# Tuning a minibinder against the helical face of VapC

The binder covers a mostly helical face of VapC, the tRNA(fMet)-specific endonuclease from Pseudomonadota, where a patch of aromatic and aliphatic side chains is bordered by polar and charged ones. The 86-residue starting design meets this surface mainly with its second and third helices.

Target sequence: MIAMKSLFDTNILIDYLNGYEQAAETLRKYGNSPAISCITWMEVMVGAKKLDKDKENATRIFLDSFEILSVTSDVAECAVVIRHEKKIKLPDAIIWATAQRNGRLLITRNPKDFKDNAGVILPYELSSSKIG

Starting binder: GAREIARRLRAAAKEAGVSEARLREDVRSVFRFFNNDPARIRRFASILASPIEGTSEYVFKFGKILSRLTDEELNELYEAFRELLQ

Computed backbone of the complex, before any changes:
């Protein structure tokens, strides 16, 4: 039996890029064959476009280290159901659906959307942080 | 030294169809993002060199090469690439 692969939510990647050590630790701990939704790629890159060219480029290099998973029709149908039943924002529903349909653990800091879900890991809180 | 390390990076870029200009920009960007801090650059490089599946061959090799460098080698590499940036 092998450990399940992970899919990282946008907030984990943003925390890492902002220098939070807990996010770096999370990426190392759960980084076996790591993936993100294409939604996460877009959300991170929207933020990176506001930065200088070197920081934007470093962000692209970082994102290229993840498998980027598409919103297939299967994922889209799942996301519609999640959105409808859980009343969460569509981008978050798509990310969750991507993890579910690809058999991956969702790694996220968003506790409001994921009460008692066995497929979700909440690895840390930002009550204290250090650059690392 | 630095010439050998640069040669390995150029070979990895060439194999993946990445231009030398793109490689120089990538080295500069990583060093500038982490303020030339060798420990942070190596940690970043280690993340890039995580499991091969889902990672571009270029990014994997880029990370693997950088993650194994000493502090002195990282500083020498940056100096070598800075000369070529114009």
């Amino acid at each position: 039996m092998i450990a399940m692969k992970s899919l990282f939510d946008t907030n984990i990647l943003i925390d890492y890029l902002n220098g939070y050590e807990q996010a770096a630790e999370t990426l190392r701990k759960y980084g076996n064959s790591p993936a993100i939704s294409c939604i996460t790629w877009m959300e991170v890159m929207v933020g990176a476009k506001k930065l200088d060219k070197d920081k934007e480029n470093a962000t692209r290099i970082f994102l290229d280290s993840f498998e980027i998973l598409s919103v297939t029709s299967d994922v889209a149908e799942c996301a519609v159901v999640i959105r409808h039943e859980k009343k969460i924002k569509l981008p978050d529903a798509i990310i969750w659906a991507t993890a579910q349909r690809n058999g991956r653990l969702l790694i996220t800091r968003n506790p409001k959307d994921f009460k008692d879900n066995a497929g979700v890991i909440l690895p840390y809180e930002l009550s204290s942080s250090k650059i690392g | 030294g630095a010439r050998e390390i640069a040669r390995r990076l150029r070979a990895a870029a060439k194999e993946a169809g990445v231009s030398e200009a793109r490689l120089r920009e990538d080295v500069r960007s990583v060093f500038r993002f982490f303020n030339n801090d060798p420990a942070r650059i190596r940690r970043f490089a280690s993340i890039l060199a995580s499991p091969i599946e889902g990672t571009s061959e270029y990014v994997f090799k880029f990370g693997k090469i950088l993650s194994r460098l000493t502090d002195e080698e990282l500083n020498e590499l940056y100096e070598a690439f800075r000369e070529l940036l114009q």

Every structure and outcome here comes from computational prediction of the interface, with nothing measured in an assay. Each candidate makes substitutions in the best binder so far, the incumbent, and is compared with it.

## Candidate 1

Phenylalanine 33 to tryptophan enlarges a helix 2 ring that rests against target Lys55 and Ala58. In this variant, predicted recognition of the target is far poorer. No reliable binding arrangement emerges, possibly because the indole is too large for the site.

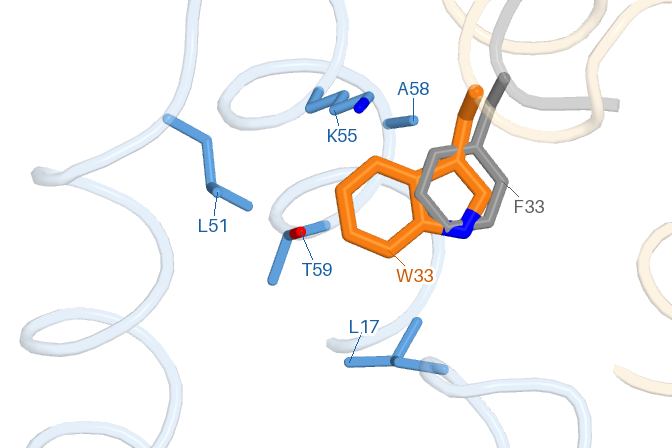
Phenylalanine 33 to tryptophan, with the old side chain gray, the new one orange, and target residues including Leu17, Lys55 and Ala58 blue. Each close-up shows one of several predicted models, with close polar atoms joined by dashes; the text counts only contacts that most of the models share.

## Candidate 2

Valine 30 to tryptophan replaces a helix 2 residue that only grazes target Ile61. Following this substitution, the target is expected to be bound far worse than by the incumbent. The binder's placement becomes uncertain, suggesting that a light contact need not mean spare room.

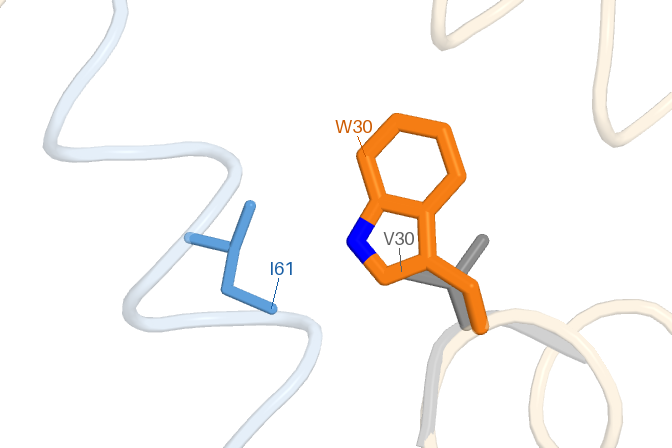
Valine 30 to tryptophan, overlaid on the incumbent's pose beside target Ile61.

## Candidate 3

Phenylalanine 33 to tyrosine comes with leucine 48 to glutamine in helix 3. The phenylalanine contacts target Lys55 and Ala58, and the leucine target Ile61. Introducing the pair is predicted to lower binding. The modelled complex is unreliable; both changes put polar groups into nonpolar contacts, and either could be responsible.

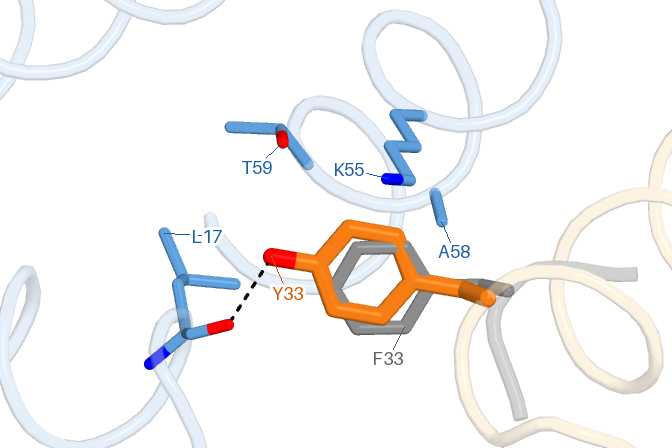
Phenylalanine 33 to tyrosine near target Leu17, Lys55 and Ala58.

## Candidate 4

Serine 29 to tyrosine and phenylalanine 34 to methionine both alter helix 2. The serine hydrogen-bonds to target Asp54 and Asn57, while the phenylalanine brushes target Tyr16. Bottom line on the pair: much poorer predicted binding. No convincing complex forms. Tyrosine may not fit the serine's close quarters, though the methionine could also matter.

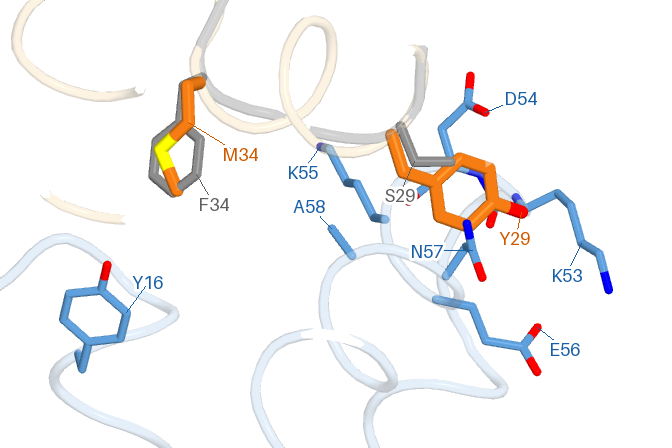
Serine 29 to tyrosine and phenylalanine 34 to methionine, overlaid on the incumbent's pose near target Tyr16, Asp54 and Asn57.

## Candidate 5

Phenylalanine 44 to isoleucine and isoleucine 47 to valine shrink side chains on helix 3. Binder Phe44 nestles against target Tyr16, Ile61 and Phe62, and binder Ile47 against the same tyrosine. Introducing both sharply lowers predicted affinity. The new contacts are uncertain, but the smaller residues plausibly leave the hydrophobic patch underfilled.

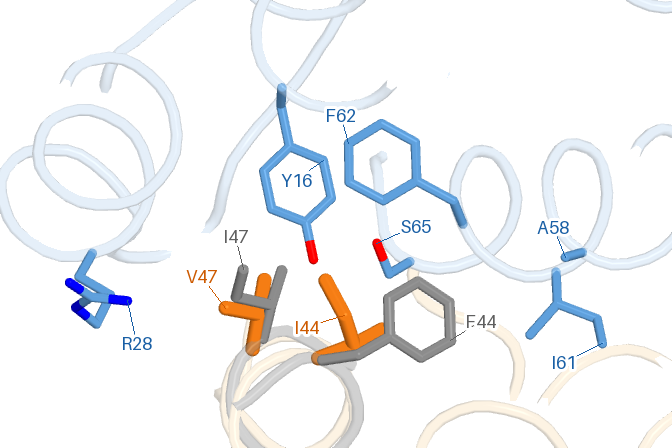
Phenylalanine 44 to isoleucine and isoleucine 47 to valine, overlaid on the incumbent's pose near target Tyr16, Ile61 and Phe62.

## Candidate 6

Serine 29 to tyrosine now accompanies arginine 43 to lysine. The serine bonds to target Asp54 and Asn57; the arginine, in helix 3, lies near the like-charged target Arg28. The computed effect on binding is strongly detrimental, and the binder has no dependable placement. Lysine keeps the positive charge, so suspicion falls on the tyrosine shared with candidate 4, although neither candidate isolates it.

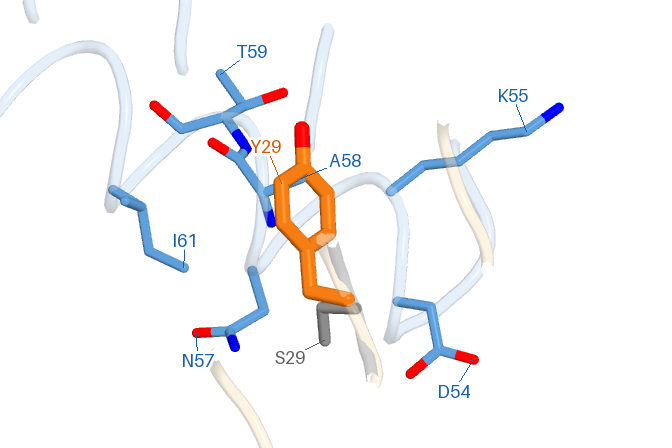
Serine 29 to tyrosine, overlaid on the incumbent's pose near target Asp54, Asn57 and Ala58.

## Candidate 7

Arginine 32 to lysine and phenylalanine 33 to glutamate change neighbours in helix 2. The arginine forms a salt bridge with target Asp54, and the ring lies on target Lys55 and Ala58. In this variant, modelled recognition is far poorer, with no trustworthy geometry. A carboxylate probably suits the ring's nonpolar seat badly, and lysine may not reproduce arginine's reach.

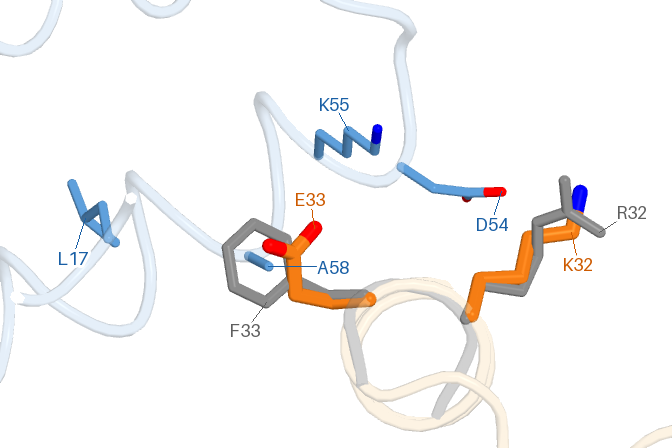
Arginine 32 to lysine and phenylalanine 33 to glutamate, overlaid on the incumbent's pose near target Asp54, Lys55 and Ala58.

## Candidate 8

Serine 29 to alanine removes the hydroxyl from the residue that hydrogen-bonds to target Asp54 and Asn57. Following this substitution, predicted binding is far weaker than the incumbent's. The docking becomes uncertain even though no bulk is added, which suggests the hydroxyl itself matters.

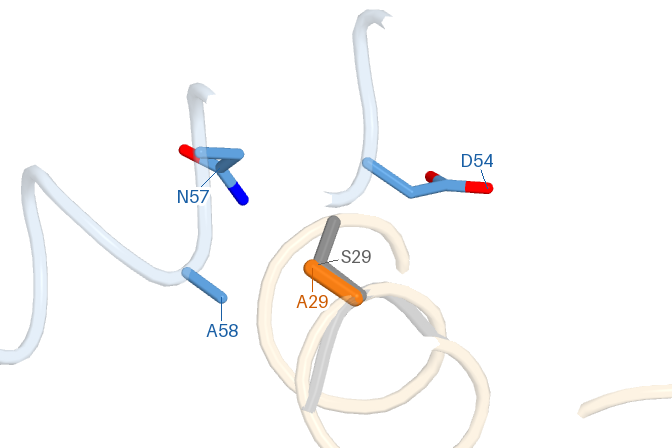
Serine 29 to alanine, overlaid on the incumbent's pose near target Asp54, Asn57 and Ala58.

## Candidate 9

Valine 30 to phenylalanine puts a ring where the binder lightly touches target Ile61. Introducing it is expected to lower binding greatly. As with tryptophan, no clear bound arrangement results, and crowding is the likely reason.

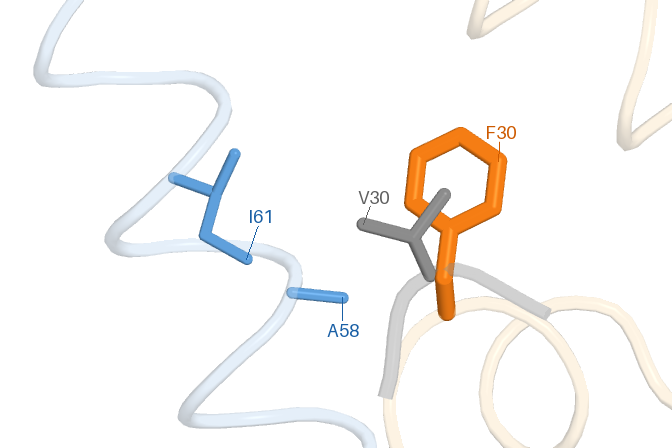
Valine 30 to phenylalanine beside target Ala58 and Ile61.

## Candidate 10

Phenylalanine 44 to methionine swaps a flexible chain for the ring that meets target Tyr16, Ile61 and Phe62. Bottom line: much poorer computed binding. The complex is ill defined. Hydrophobicity alone seems insufficient here, perhaps because the target's aromatic residues favor a flat, rigid partner.

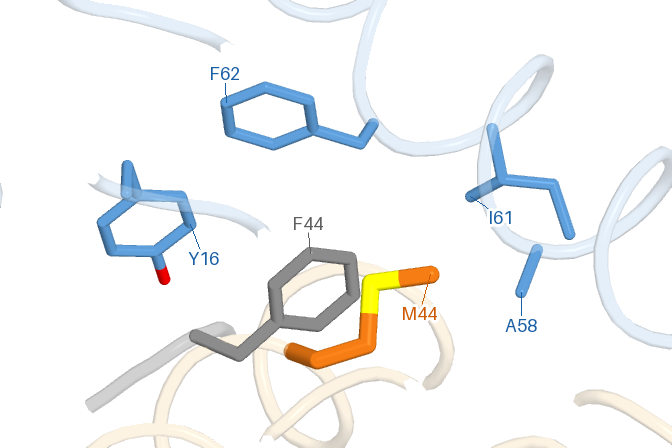
Phenylalanine 44 to methionine among target Tyr16, Ile61 and Phe62.

## Candidate 11

Aspartate 26 to asparagine, in helix 2, is paired with serine 56 to aspartate, in a loop. Binder Asp26 hydrogen-bonds to target Asn57 and leans on target Ile61; the serine skims target Asp64. Introducing both lowers the binder's predicted affinity and leaves its position unsettled. Altered hydrogen bonding or repulsion from target Asp64 could each explain this.

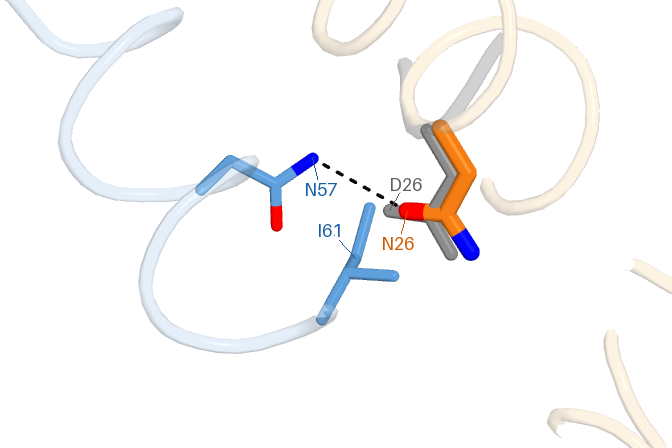
Aspartate 26 to asparagine beside target Asn57 and Ile61.

## Candidate 12

Isoleucine 47 to valine, on its own, trims a carbon from a side chain touching target Tyr16. The predicted effect on binding is detrimental, with no reliable docking, presumably because packing loosens. The drop is smaller than in candidate 5, implying that replacing binder Phe44 adds to the loss there.

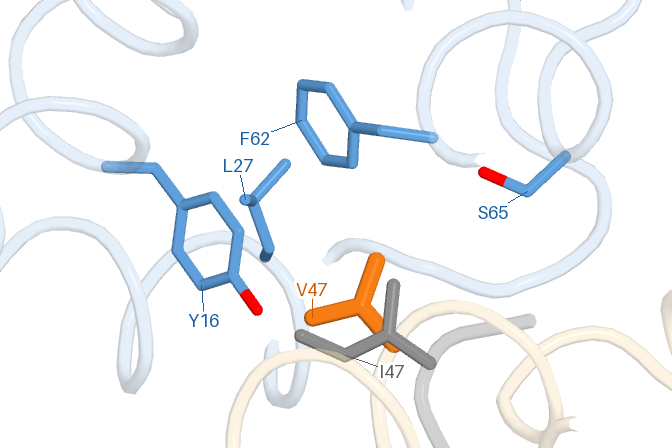
Isoleucine 47 to valine near target Tyr16, Leu27 and Phe62.

## Candidate 13

Serine 56 to asparagine changes the loop residue that skims target Asp64, with the starting design still the incumbent. In this variant, predicted recognition is far better, and the substitution is carried forward.

The asparagine itself still hardly reaches target Asp64. The gains lie elsewhere: binder Ile47 meets target Ala24, binder Pro51 rests on target Pro34, and binder Ile52 forms a backbone-to-backbone hydrogen bond with target Asn32. Asparagine readily adopts turn conformations, so it may shape the loop in a way that seats the preceding stretch against the target.

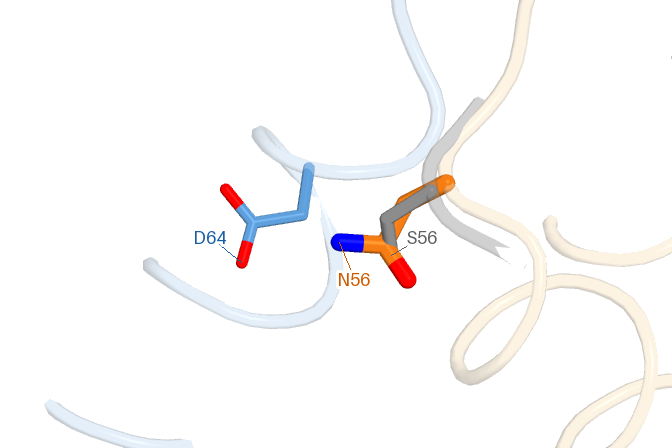
Serine 56 to asparagine beside target Asp64.

## Candidate 14

Arginine 40 to lysine in helix 3 and aspartate 71 to glutamate in helix 5 conserve charge at positions without steady target contact. Following these substitutions, the target is expected to be bound better than by the incumbent, and both are kept. Neither new residue engages the target, although binder Ile47 now reaches target Arg28. The contacts do not reveal why, or which substitution is responsible.

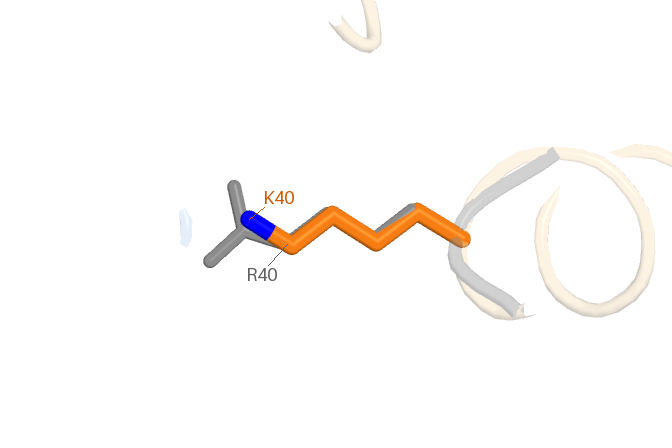
Arginine 40 to lysine, with no target residue close enough to draw.

## Candidate 15

Phenylalanine 33 to methionine replaces a ring that, in the current incumbent, touches target Leu17, Lys55 and Ala58. Introducing it is predicted to lower binding.

Methionine keeps target Lys55 and Ala58 but misses Leu17. Binder Phe44 also loses target Ile61, and binder Ile47 loses target Arg28. A new hydrogen bond from binder Arg22 to target Asn57 and a salt bridge from binder Glu53 to target Lys5 apparently cannot make up for the lost packing.

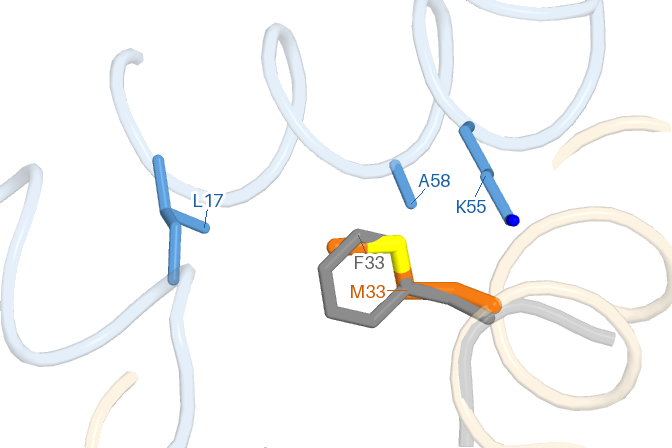
Phenylalanine 33 to methionine near target Leu17, Lys55 and Ala58.

## Candidate 16

Isoleucine 65 to valine shortens a helix 4 residue with no lasting target contact. Bottom line: poorer predicted binding. Valine also stays off the target, but binder Glu25 loses target Asn57 and binder Ile47 loses target Arg28. Altered packing within the binder may be shifting its interface helices.

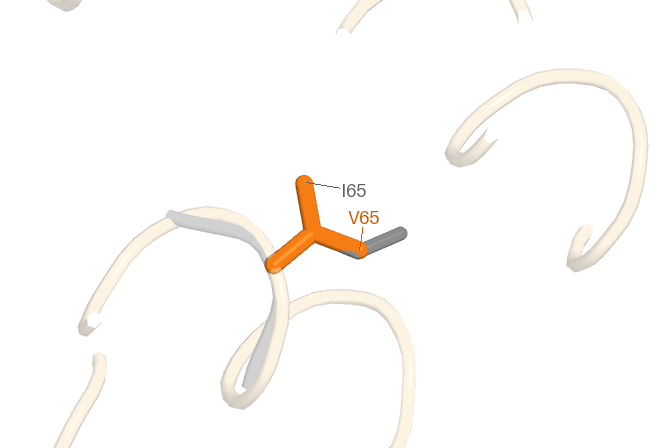
Isoleucine 65 to valine, with no target residue near enough to show.

## Candidate 17

Leucine 48 to arginine places a charge where the binder presses on target Ile61. Introducing it sharply lowers modelled affinity, and no credible complex results. Like the glutamine in candidate 3, arginine probably sits badly against this nonpolar surface.

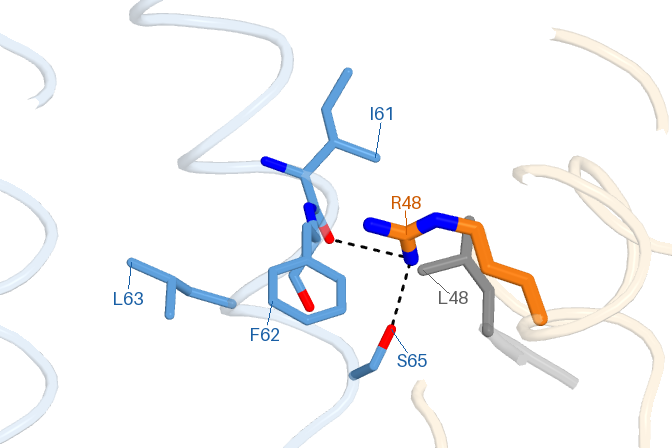
Leucine 48 to arginine near target Ile61, Phe62 and Ser65.

## Candidate 18

Phenylalanine 33 to isoleucine comes with isoleucine 47 to tryptophan. Binder Phe33 covers target Leu17, Lys55 and Ala58, while binder Ile47 fits among target Tyr16, Ala24, Leu27 and Arg28. The computed effect on binding is strongly detrimental, and the geometry is unresolved. One site may be underfilled and the other overfilled, but the effects cannot be separated.

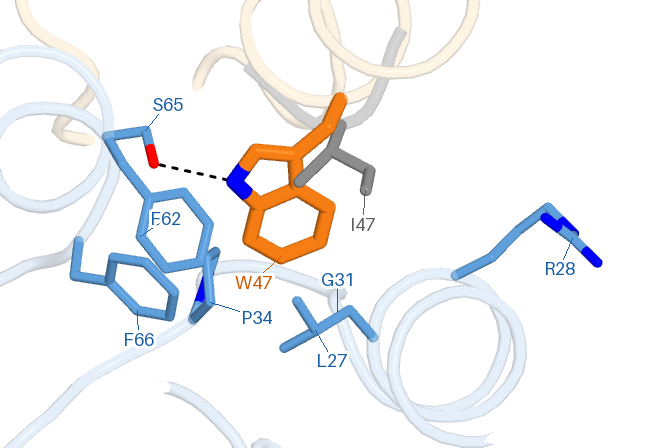
Isoleucine 47 to tryptophan near target Leu27, Arg28, Pro34 and Phe62.

## Candidate 19

Valine 59 to isoleucine extends a helix 4 side chain lying against target Asp64 and Ser65. In this variant, predicted recognition is poorer. Isoleucine keeps those contacts and adds target Ile61, but binder Ile47 loses target Arg28. The extra bulk may nudge the binder out of its better seating.

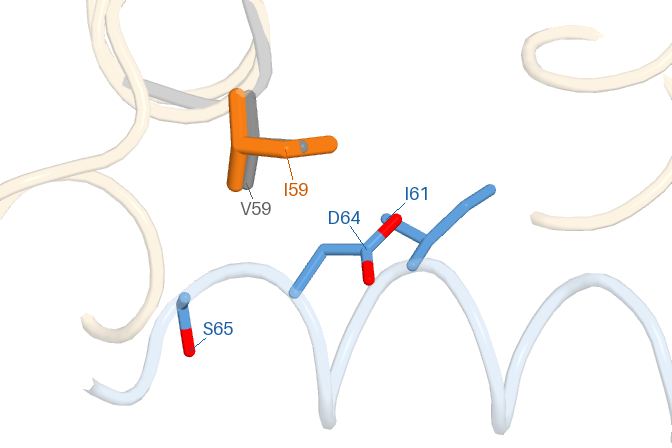
Valine 59 to isoleucine beside target Ile61, Asp64 and Ser65.

## The best design

Candidate 14 is best overall, with far better predicted binding than the start. It carries serine 56 to asparagine, arginine 40 to lysine and aspartate 71 to glutamate.

Final binder: GAREIARRLRAAAKEAGVSEARLREDVRSVFRFFNNDPAKIRRFASILASPIEGTNEYVFKFGKILSRLTEEELNELYEAFRELLQ

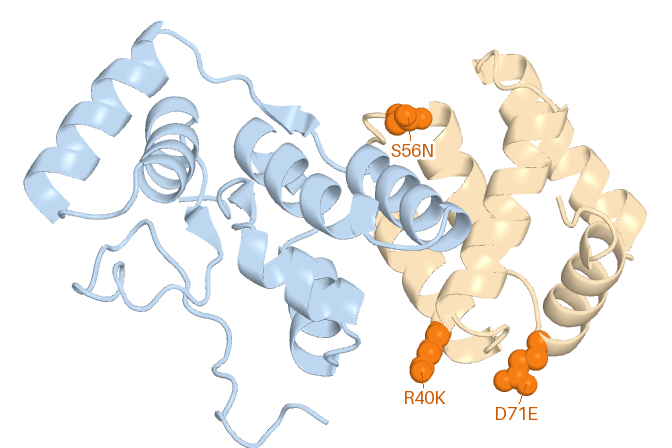
The whole final complex, with the target pale blue, the binder pale orange and the substituted side chains as orange spheres.

## What this target wants from a binder

The predictions favor closely fitted hydrophobic side chains at the centre: binder Phe44 on target Tyr16, Ile61 and Phe62; binder Phe33 on target Leu17, Lys55 and Ala58; binder Ile47 among target Tyr16, Ala24, Leu27 and Arg28; and binder Leu48 on target Ile61. Valine is preferred over the larger residues tried at binder positions 30 and 59.

At the polar edge, they favor a small hydroxyl at binder position 29, bonding to target Asp54 and Asn57. Around it, binder Asp26 also bonds to target Asn57, and binder Arg28 and Arg32 form salt bridges with target Asp54. On the other flank of the best design, binder Arg43 pairs with target Glu21, binder Ser46 bonds to target Arg28, and binder Ser50, Pro51 and Ile52 meet target Gly31, Pro34 and Asn32 respectively. Asparagine at binder position 56 appears to support this flank indirectly.

The predictions argue against resizing the central side chains, making them polar, or removing the hydroxyl of binder Ser29. They favor keeping that core and exploring modest changes around it, checking each one, since even a conservative substitution away from the target can move predicted binding either way.